Biochemist: What surface does the binder cover on our target, thioredoxin from Caloramator? Here are the sequences.

Target: MDLTKALSFEEYLNDLTEEQKNVYFNFYNNIFLDEDNITFIEKIQETVNLIVFSEGYCPDCLVTLPILKRIMEINKKINGYLFKRNGNEKMLLDMVGEARIPTILLFDKDFQPRSFYIEFPKEFKEKLTDLKDDEKKQYILKFREGKYVKLIEKEIIELLKDLAS

Starting binder, an 85-residue minibinder: MREEIKALFDLLSSYLSSNDDDDESYPMIITIVKILLKLAKDSGDGDLISMVYFRVLILLQKFGLDDIADEIKKEDDDDDFFDDD

A model of the two together, with the target as the first chain:
């Protein structure tokens, strides 16, 4: 896996269209992390390495990445290596067996793998399997409108807690 | 190496997809997971280690075996699951 080809978060954001930036920053500017989570993130002592696959045309990415960015801003020990899916689909398929985005792969300071987030929070995925097709579409639309950002926050915090176990 | 790992993933998927009783399939699933993780670690290939780790966890979560998945995530701090071997 060639990390020298990764984008920083800033480079990734600069590549977004103006319309995509507007959507991203609309979510970003309205995120207020839970205080207990902020305290937890601040106390992380060891480097965390994230490999992230994301595209600006992906509505699920535009609602998820702002939350990840807010979390990363609290503690600079959390490093992000961002890849667009275009041009990196083989790497994503090789690593996780599917090309769904957003994908967040969490590694420790020695780049040993620890945990993952693929597409939706686990709790959200579990409810999807119980729904009929029309209900699934509506549930996903609500996710893309930002109605489940607290589940996204919870899931990303759980990834970080797996490292601290 | 890659053929052996592919065959073990196919076998793991077969056990996970079968209509099984936890008492009969559970030990086999655990054994296949242990072999996969050991083969990857023994290779010394960081990319293979990561691939096997994530794919194992993804499959276990897909089939509702969160207990096994959680034990794998804890292997560095409290590895009772793997220390028995």
């Amino acid at each position: 896996m060639d990390l020298t080809k990764a984008l920083s978060f800033e480079e990734y954001l600069n590549d977004l269209t103006e319309e995509q930036k507007n959507v991203y920053f609309n979510f970003y500017n309205n995120i207020f992390l839970d205080e207990d989570n902020i305290t937890f993130i601040e106390k992380i002592q060891e480097t965390v390495n994230l490999i992230v696959f994301s595209e600006g045309y992906c509505p699920d990415c535009l609602v998820t990445l702002p939350i990840l960015k807010r979390i990363m801003e609290i503690n600079k020990k959390i490093n992000g290596y961002l890849f667009k899916r275009n041009g990196n689909e083989k790497m994503l398929l090789d690593m996780v067996g599917e090309a769904r985005i957003p994908t967040i792969l969490l590694f420790d300071k020695d780049f040993q793998p620890r945990s993952f987030y693929i597409e939706f929070p686990k709790e959200f995925k579990e409810k999807l399997t119980d729904l009929k097709d029309d209900e699934k579409k509506q549930y996903i639309l609500k996710f893309r409108e930002g109605k489940y950002v607290k589940l996204i926050e919870k899931e990303i915090i759980e990834l970080l807690k797996d490292l601290a176990s | 190496m890659r053929e052996e790992i592919k065959a073990l993933f196919d076998l793991l998927s077969s056990y996970l997809s079968s209509n099984d009783d936890d008492d009969e399939s559970y030990p086999m699933i655990i054994t296949i997971v242990k072999i996969l993780l050991k083969l990857a670690k023994d290779s010394g290939d960081g990319d293979l280690i990561s691939m096997v780790y994530f794919r194992v966890l993804i499959l276990l979560q897909k089939f509702g075996l969160d207990d096994i998945a959680d034990e794998i995530k804890k292997e560095d701090d409290d590895d009772d699951f793997f220390d028995d071997d």

Structural biologist: Its third and fourth helices cover a largely hydrophobic patch, including target M95, V96, F107, P113 and F116, bordered by charged D94, R114 and D162. The structures are modeled, so every binding effect here is a prediction, not a measurement.

Biochemist: What's the binding outcome of L57Y/K73L in the binder?

Structural biologist: A large predicted reduction. L57 packs against target F116, and K73 forms a salt bridge with target D162, which leucine cannot do. The variant cannot be placed reliably, so its contacts are unknown. The start remains the running best.

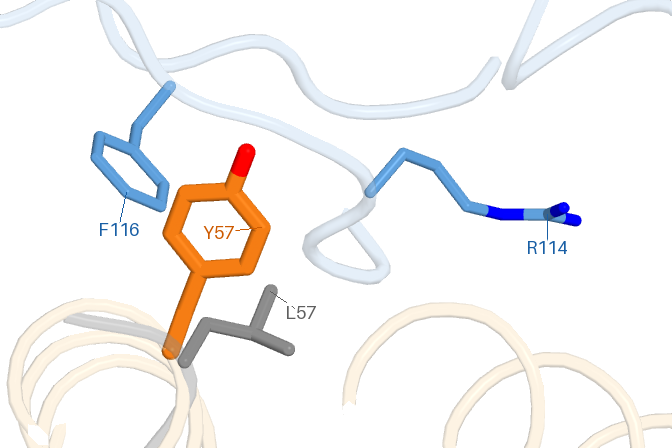
L57Y near target R114 and F116, overlaid on the earlier pose, with the old side chain gray, the new orange and target residues blue. In every panel, a dashed line is a polar contact in that particular model; some don't hold up in repeat predictions, and the text doesn't count them.

Biochemist: Does I58F/D77H gain or lose affinity?

Structural biologist: It loses a great deal of predicted affinity. In helix 3, I58 touches target V96, F116 and I118. Phenylalanine keeps I118 but trades the others for E98, suggesting the ring fits poorly. H77 adds a hydrogen bond to target R114, but the pair is dropped.

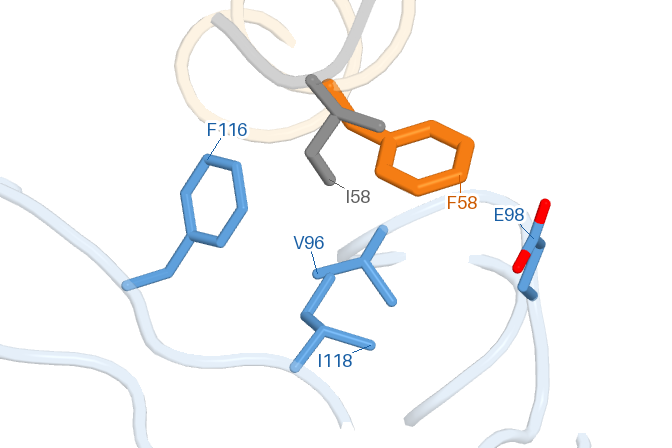
I58F with target V96, E98, F116 and I118.

Biochemist: Would S50I/R55Q hurt the binder's grip?

Structural biologist: No, it should improve it, and this becomes the running best. In helix 3, S50 touches target M95 and P113; isoleucine also reaches M1 and F107, plausibly filling hydrophobic space better than a small hydroxyl. Q55 keeps arginine's hydrogen bond to the target D94 backbone but loses that to L93. Neither replacement can be credited alone.

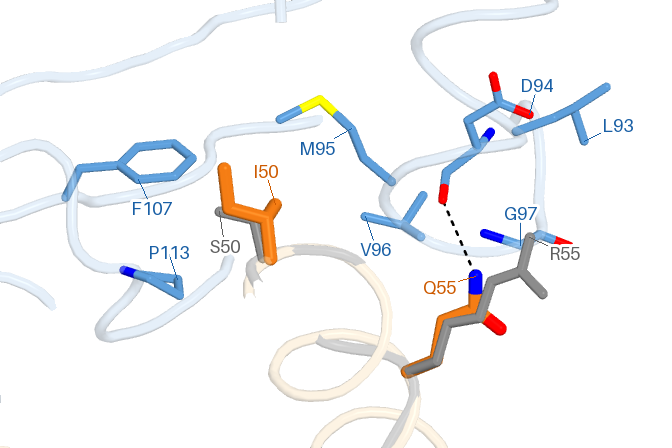
S50I and R55Q with target L93, D94, M95, V96, F107 and P113.

Biochemist: Is D76Y/D77K/D78N better, worse or a tie?

Structural biologist: Better, in the prediction, so all three join the running best. D77, in helix 4, has no stable contact, whereas lysine lies against target R114 and hydrogen-bonds to S165 and the backbones of D162, L163 and S165. A positive charge may suit that chain end. Y76 gives up a salt bridge to target R114 and only grazes the surface, while position 78 stays unengaged.

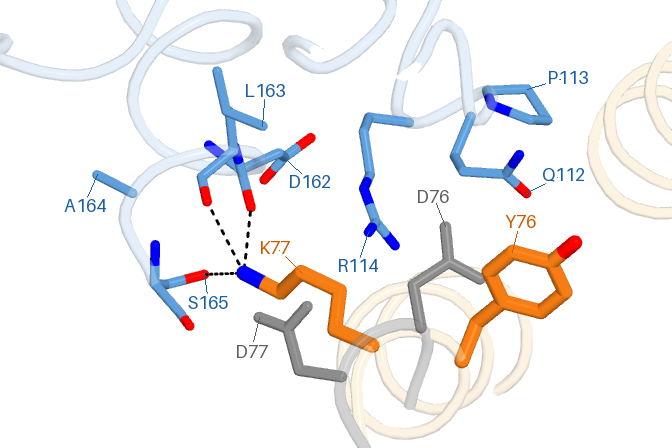
D76Y and D77K with target Q112, P113, R114 and D162 through S165.

Biochemist: What's expected of I49T/Y53F/L57Y?

Structural biologist: Binding is likely impaired, so we discard it. T49 loses isoleucine's contact with target P113. F53 still rests on target P113 and R114 but lacks tyrosine's hydrogen bond to the R114 backbone. Y57 keeps touching target F116. Any of these changes could contribute.

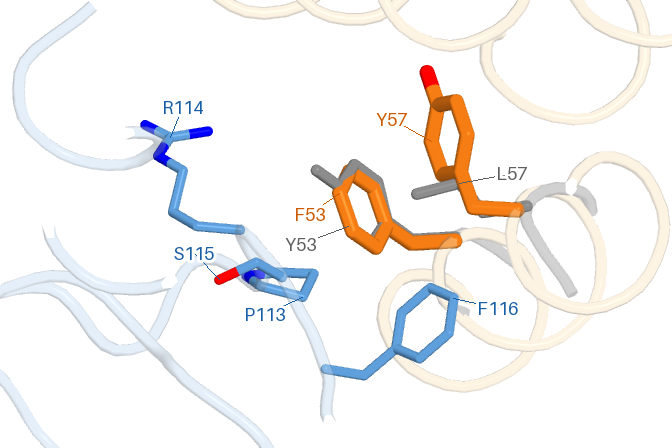
Y53F and L57Y with target P113, R114, S115 and F116.

Biochemist: Should I expect K41V/L65F to boost binding?

Structural biologist: No, expect no real change. K41, in helix 2, only brushes target Q112, and valine makes no lasting contact. Loop position 65 is unengaged either way. The running best stands.

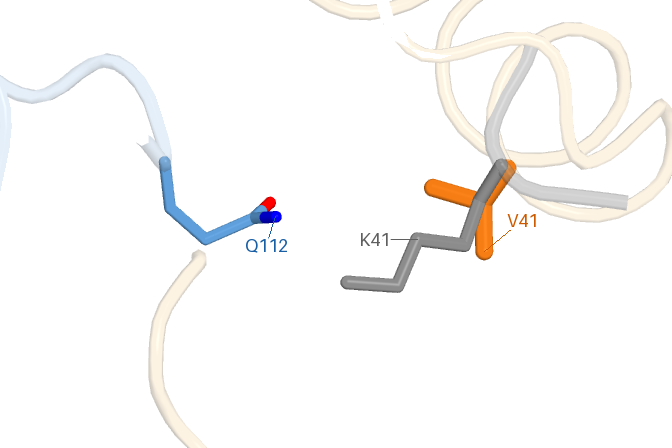
K41V with target Q112.

Biochemist: What does I58V/I72V do to binding?

Structural biologist: No meaningful shift is predicted, and neither is kept. The shorter V58 retains target F116 but loses V96 and I118, so those contacts appear dispensable here. Position 72 makes no stable contact.

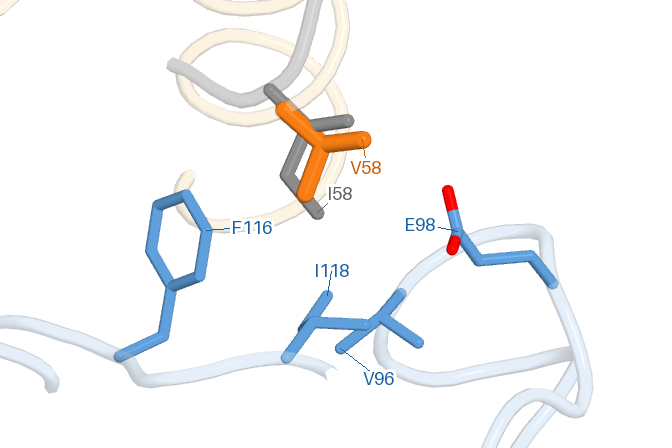
I58V with target V96, E98, F116 and I118.

Biochemist: Does D47M/I72V gain or lose affinity?

Structural biologist: Neither; predicted affinity is conserved. M47 exchanges aspartate's hydrogen bond to the target M1 backbone for added packing against M95, perhaps an even trade. V72 again sits out, and the running best is unchanged.

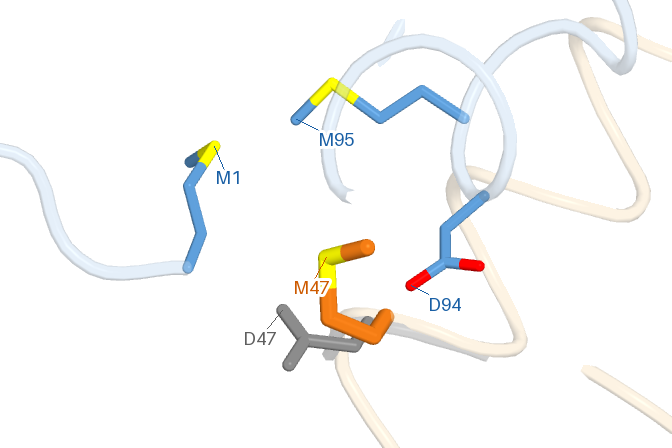
D47M with target M1, D94 and M95.

Biochemist: Would D47F/K77L hurt the grip?

Structural biologist: Yes, it should weaken binding, so it is set aside. L77 still touches target R114 but loses lysine's hydrogen bonds to the target's tail, a plausible cause. F47 may contribute too: it reaches target D94 and M95 but gives up the hydrogen bond to M1, and binder I50 loses contact with that residue.

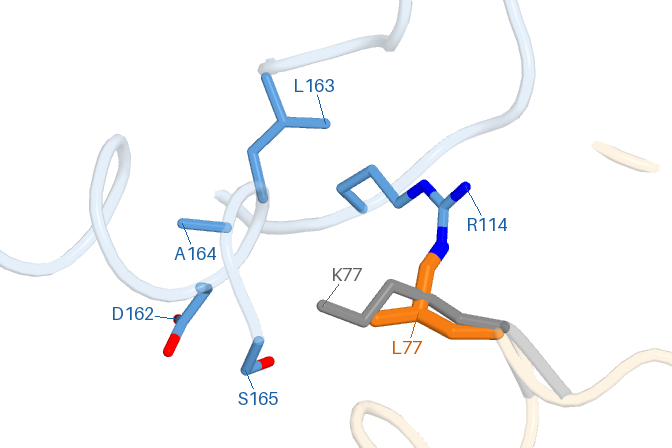
K77L with target R114 and D162 through S165.

Biochemist: How would you tag Q55E/Y76R?

Structural biologist: Predicted to be much worse, and not kept. Glutamate cannot donate the hydrogen bond that Q55 makes to the target D94 backbone, and it brings negative charge toward an acidic residue. R76 gains a hydrogen bond to target Q112, though its charge may be unwelcome near R114.

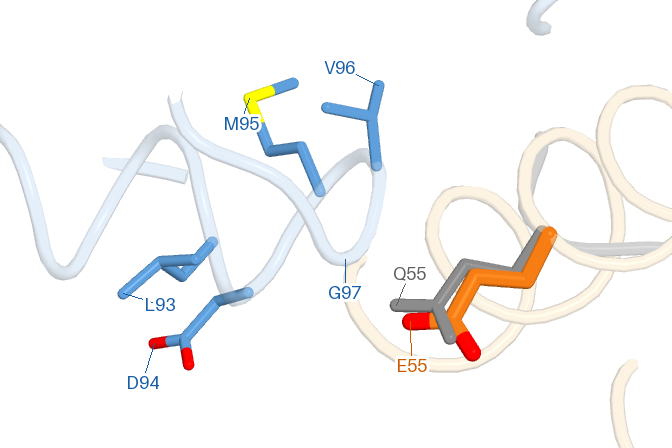
Q55E with target L93 through G97.

Biochemist: What's the expected outcome of D47M/I49V?

Structural biologist: Likely comparable to the running best, which stays. M47 trades target M1 for M95, and V49 no longer holds target P113, while binder Y76 picks up target Q112 and P113. This edge of the interface seems adaptable.

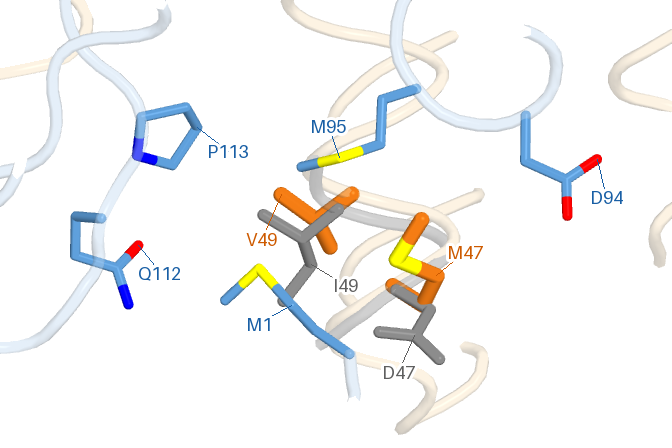
D47M and I49V with target M1, D94, M95, Q112 and P113.

Biochemist: Should Y53R/F54L/K73D boost binding?

Structural biologist: No, expect a steep decline, so we leave it. The binder adopts a different pose. R53 abandons target P113 and R114 for the stretch from L93 to G97. L54 loses phenylalanine's contacts with target V96, F107, S115 and F116, while D73 swaps the salt bridge to target D162 for a like-charge encounter with D94. Removing both rings may unseat the helix.

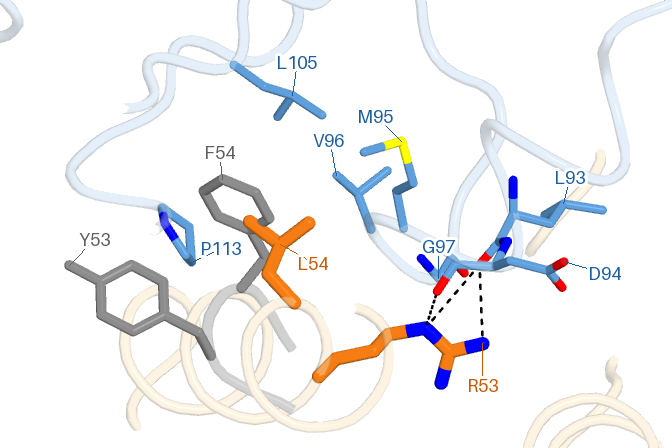
Y53R and F54L with target L93 through G97, L105 and P113.

Biochemist: What's the binding outcome of I50M/I58V/Q61V?

Structural biologist: A predicted reduction, and it is dropped. M50 loses target P113, V58 loses target V96, and V61 scarcely reaches target F116, which glutamine leans on. Since I58V was tolerated earlier, positions 50 and 61 are the likelier causes.

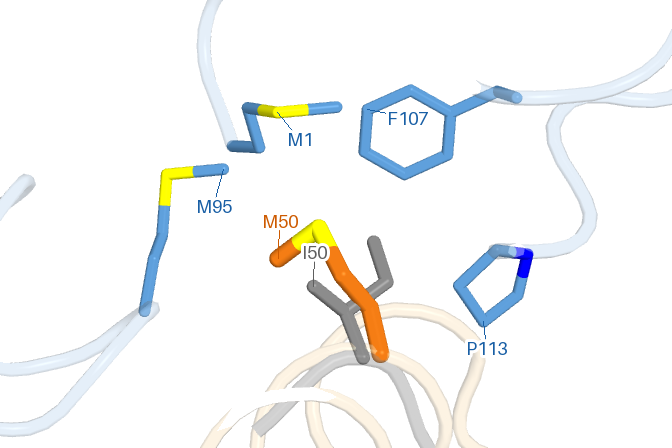
I50M with target M1, M95, F107 and P113.

Biochemist: Does K6E/L65F gain or lose affinity?

Structural biologist: Neither, in the model. Position 6, in helix 1, and position 65 have no stable target contact before or after, which probably explains why even a charge reversal passes unnoticed. The running best stands.

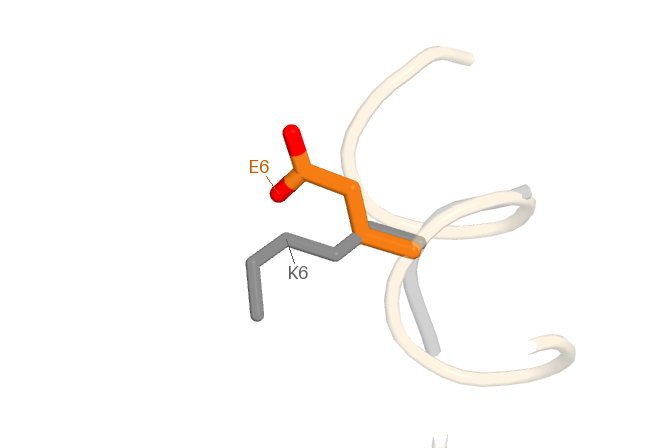
K6E, with no target residue close enough to draw.

Biochemist: Would Y53N/Q61K/K77R hurt the grip?

Structural biologist: Yes, it should weaken it severely, so it is discarded. N53 keeps target P113 but loses R114, while K61 still touches target F116. R77 loses lysine's hydrogen bonds to the target's tail and sits near the like-charged target R114, so positive charge alone appears insufficient there.

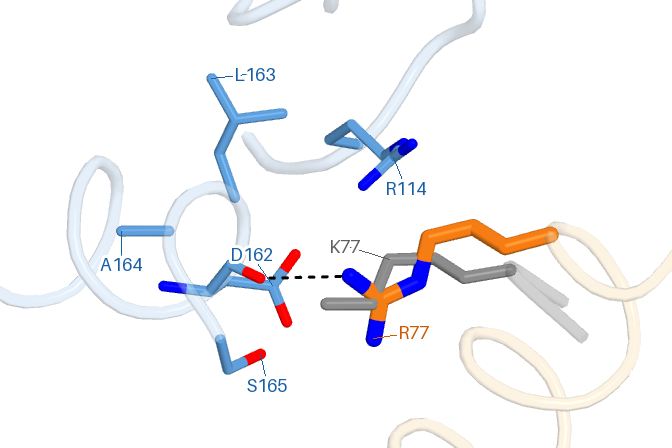
K77R with target R114 and D162 through S165.

Biochemist: Is I49V/I50A/Y53H better, worse or a tie?

Structural biologist: Far worse, as predicted, and not kept. A50 loses target M1, yet V49 retains target P113, and H53 hydrogen-bonds to the target P113 and R114 backbones. The contacts hardly explain so large a drop, though smaller side chains may bury less surface.

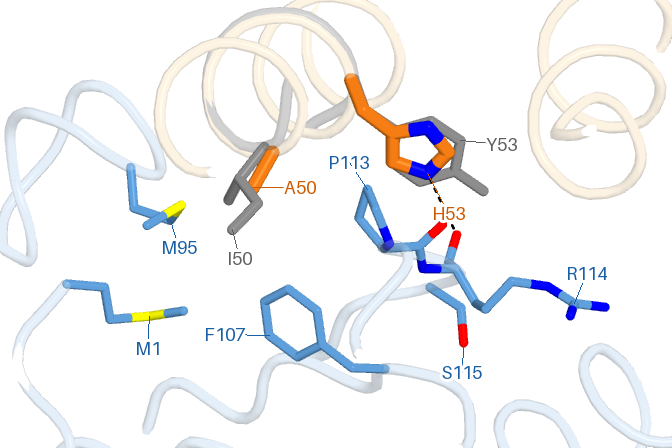
I50A and Y53H with target M1, M95, F107, P113, R114 and S115.

Biochemist: Which design is best overall?

Structural biologist: The one from the fourth step, carrying S50I/R55Q/D76Y/D77K/D78N. It is predicted to bind far better than the start, with a confidently modeled interface.

Final binder: MREEIKALFDLLSSYLSSNDDDDESYPMIITIVKILLKLAKDSGDGDLIIMVYFQVLILLQKFGLDDIADEIKKEYKNDDFFDDD

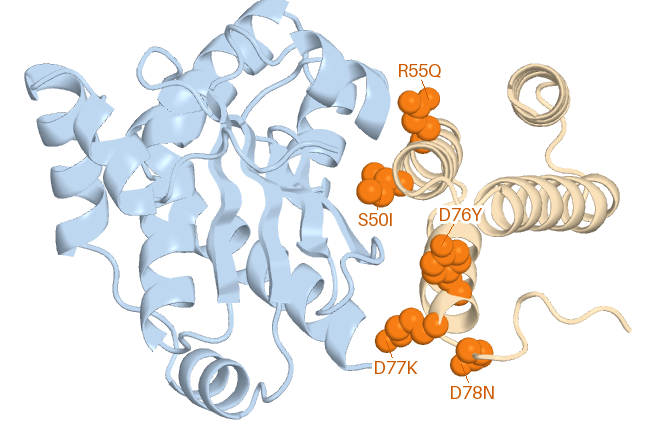
The final complex, with the target pale blue, the binder pale orange and side chains that differ from the start as orange spheres.

Biochemist: So what does this target want from a binder?

Structural biologist: The predictions favor a hydrophobic face on helix 3: isoleucine at 50 against target M95, F107 and P113, phenylalanine at 54 in the middle of the patch, and aliphatic residues at 57 and 58 against target F116. Around it, they favor tyrosine at 53 bonding to the target R114 backbone, a neutral hydrogen-bond donor at 55 for the target D94 backbone, and lysines at 73 and 77 for target D162 and the chain end. Positions 47 and 49 allow some variation.

They argue against shrinking 50, 53 or 54, a bulky ring at 58, an acid at 55, and losing either lysine. Every step changes several residues together, so these individual preferences remain inferences.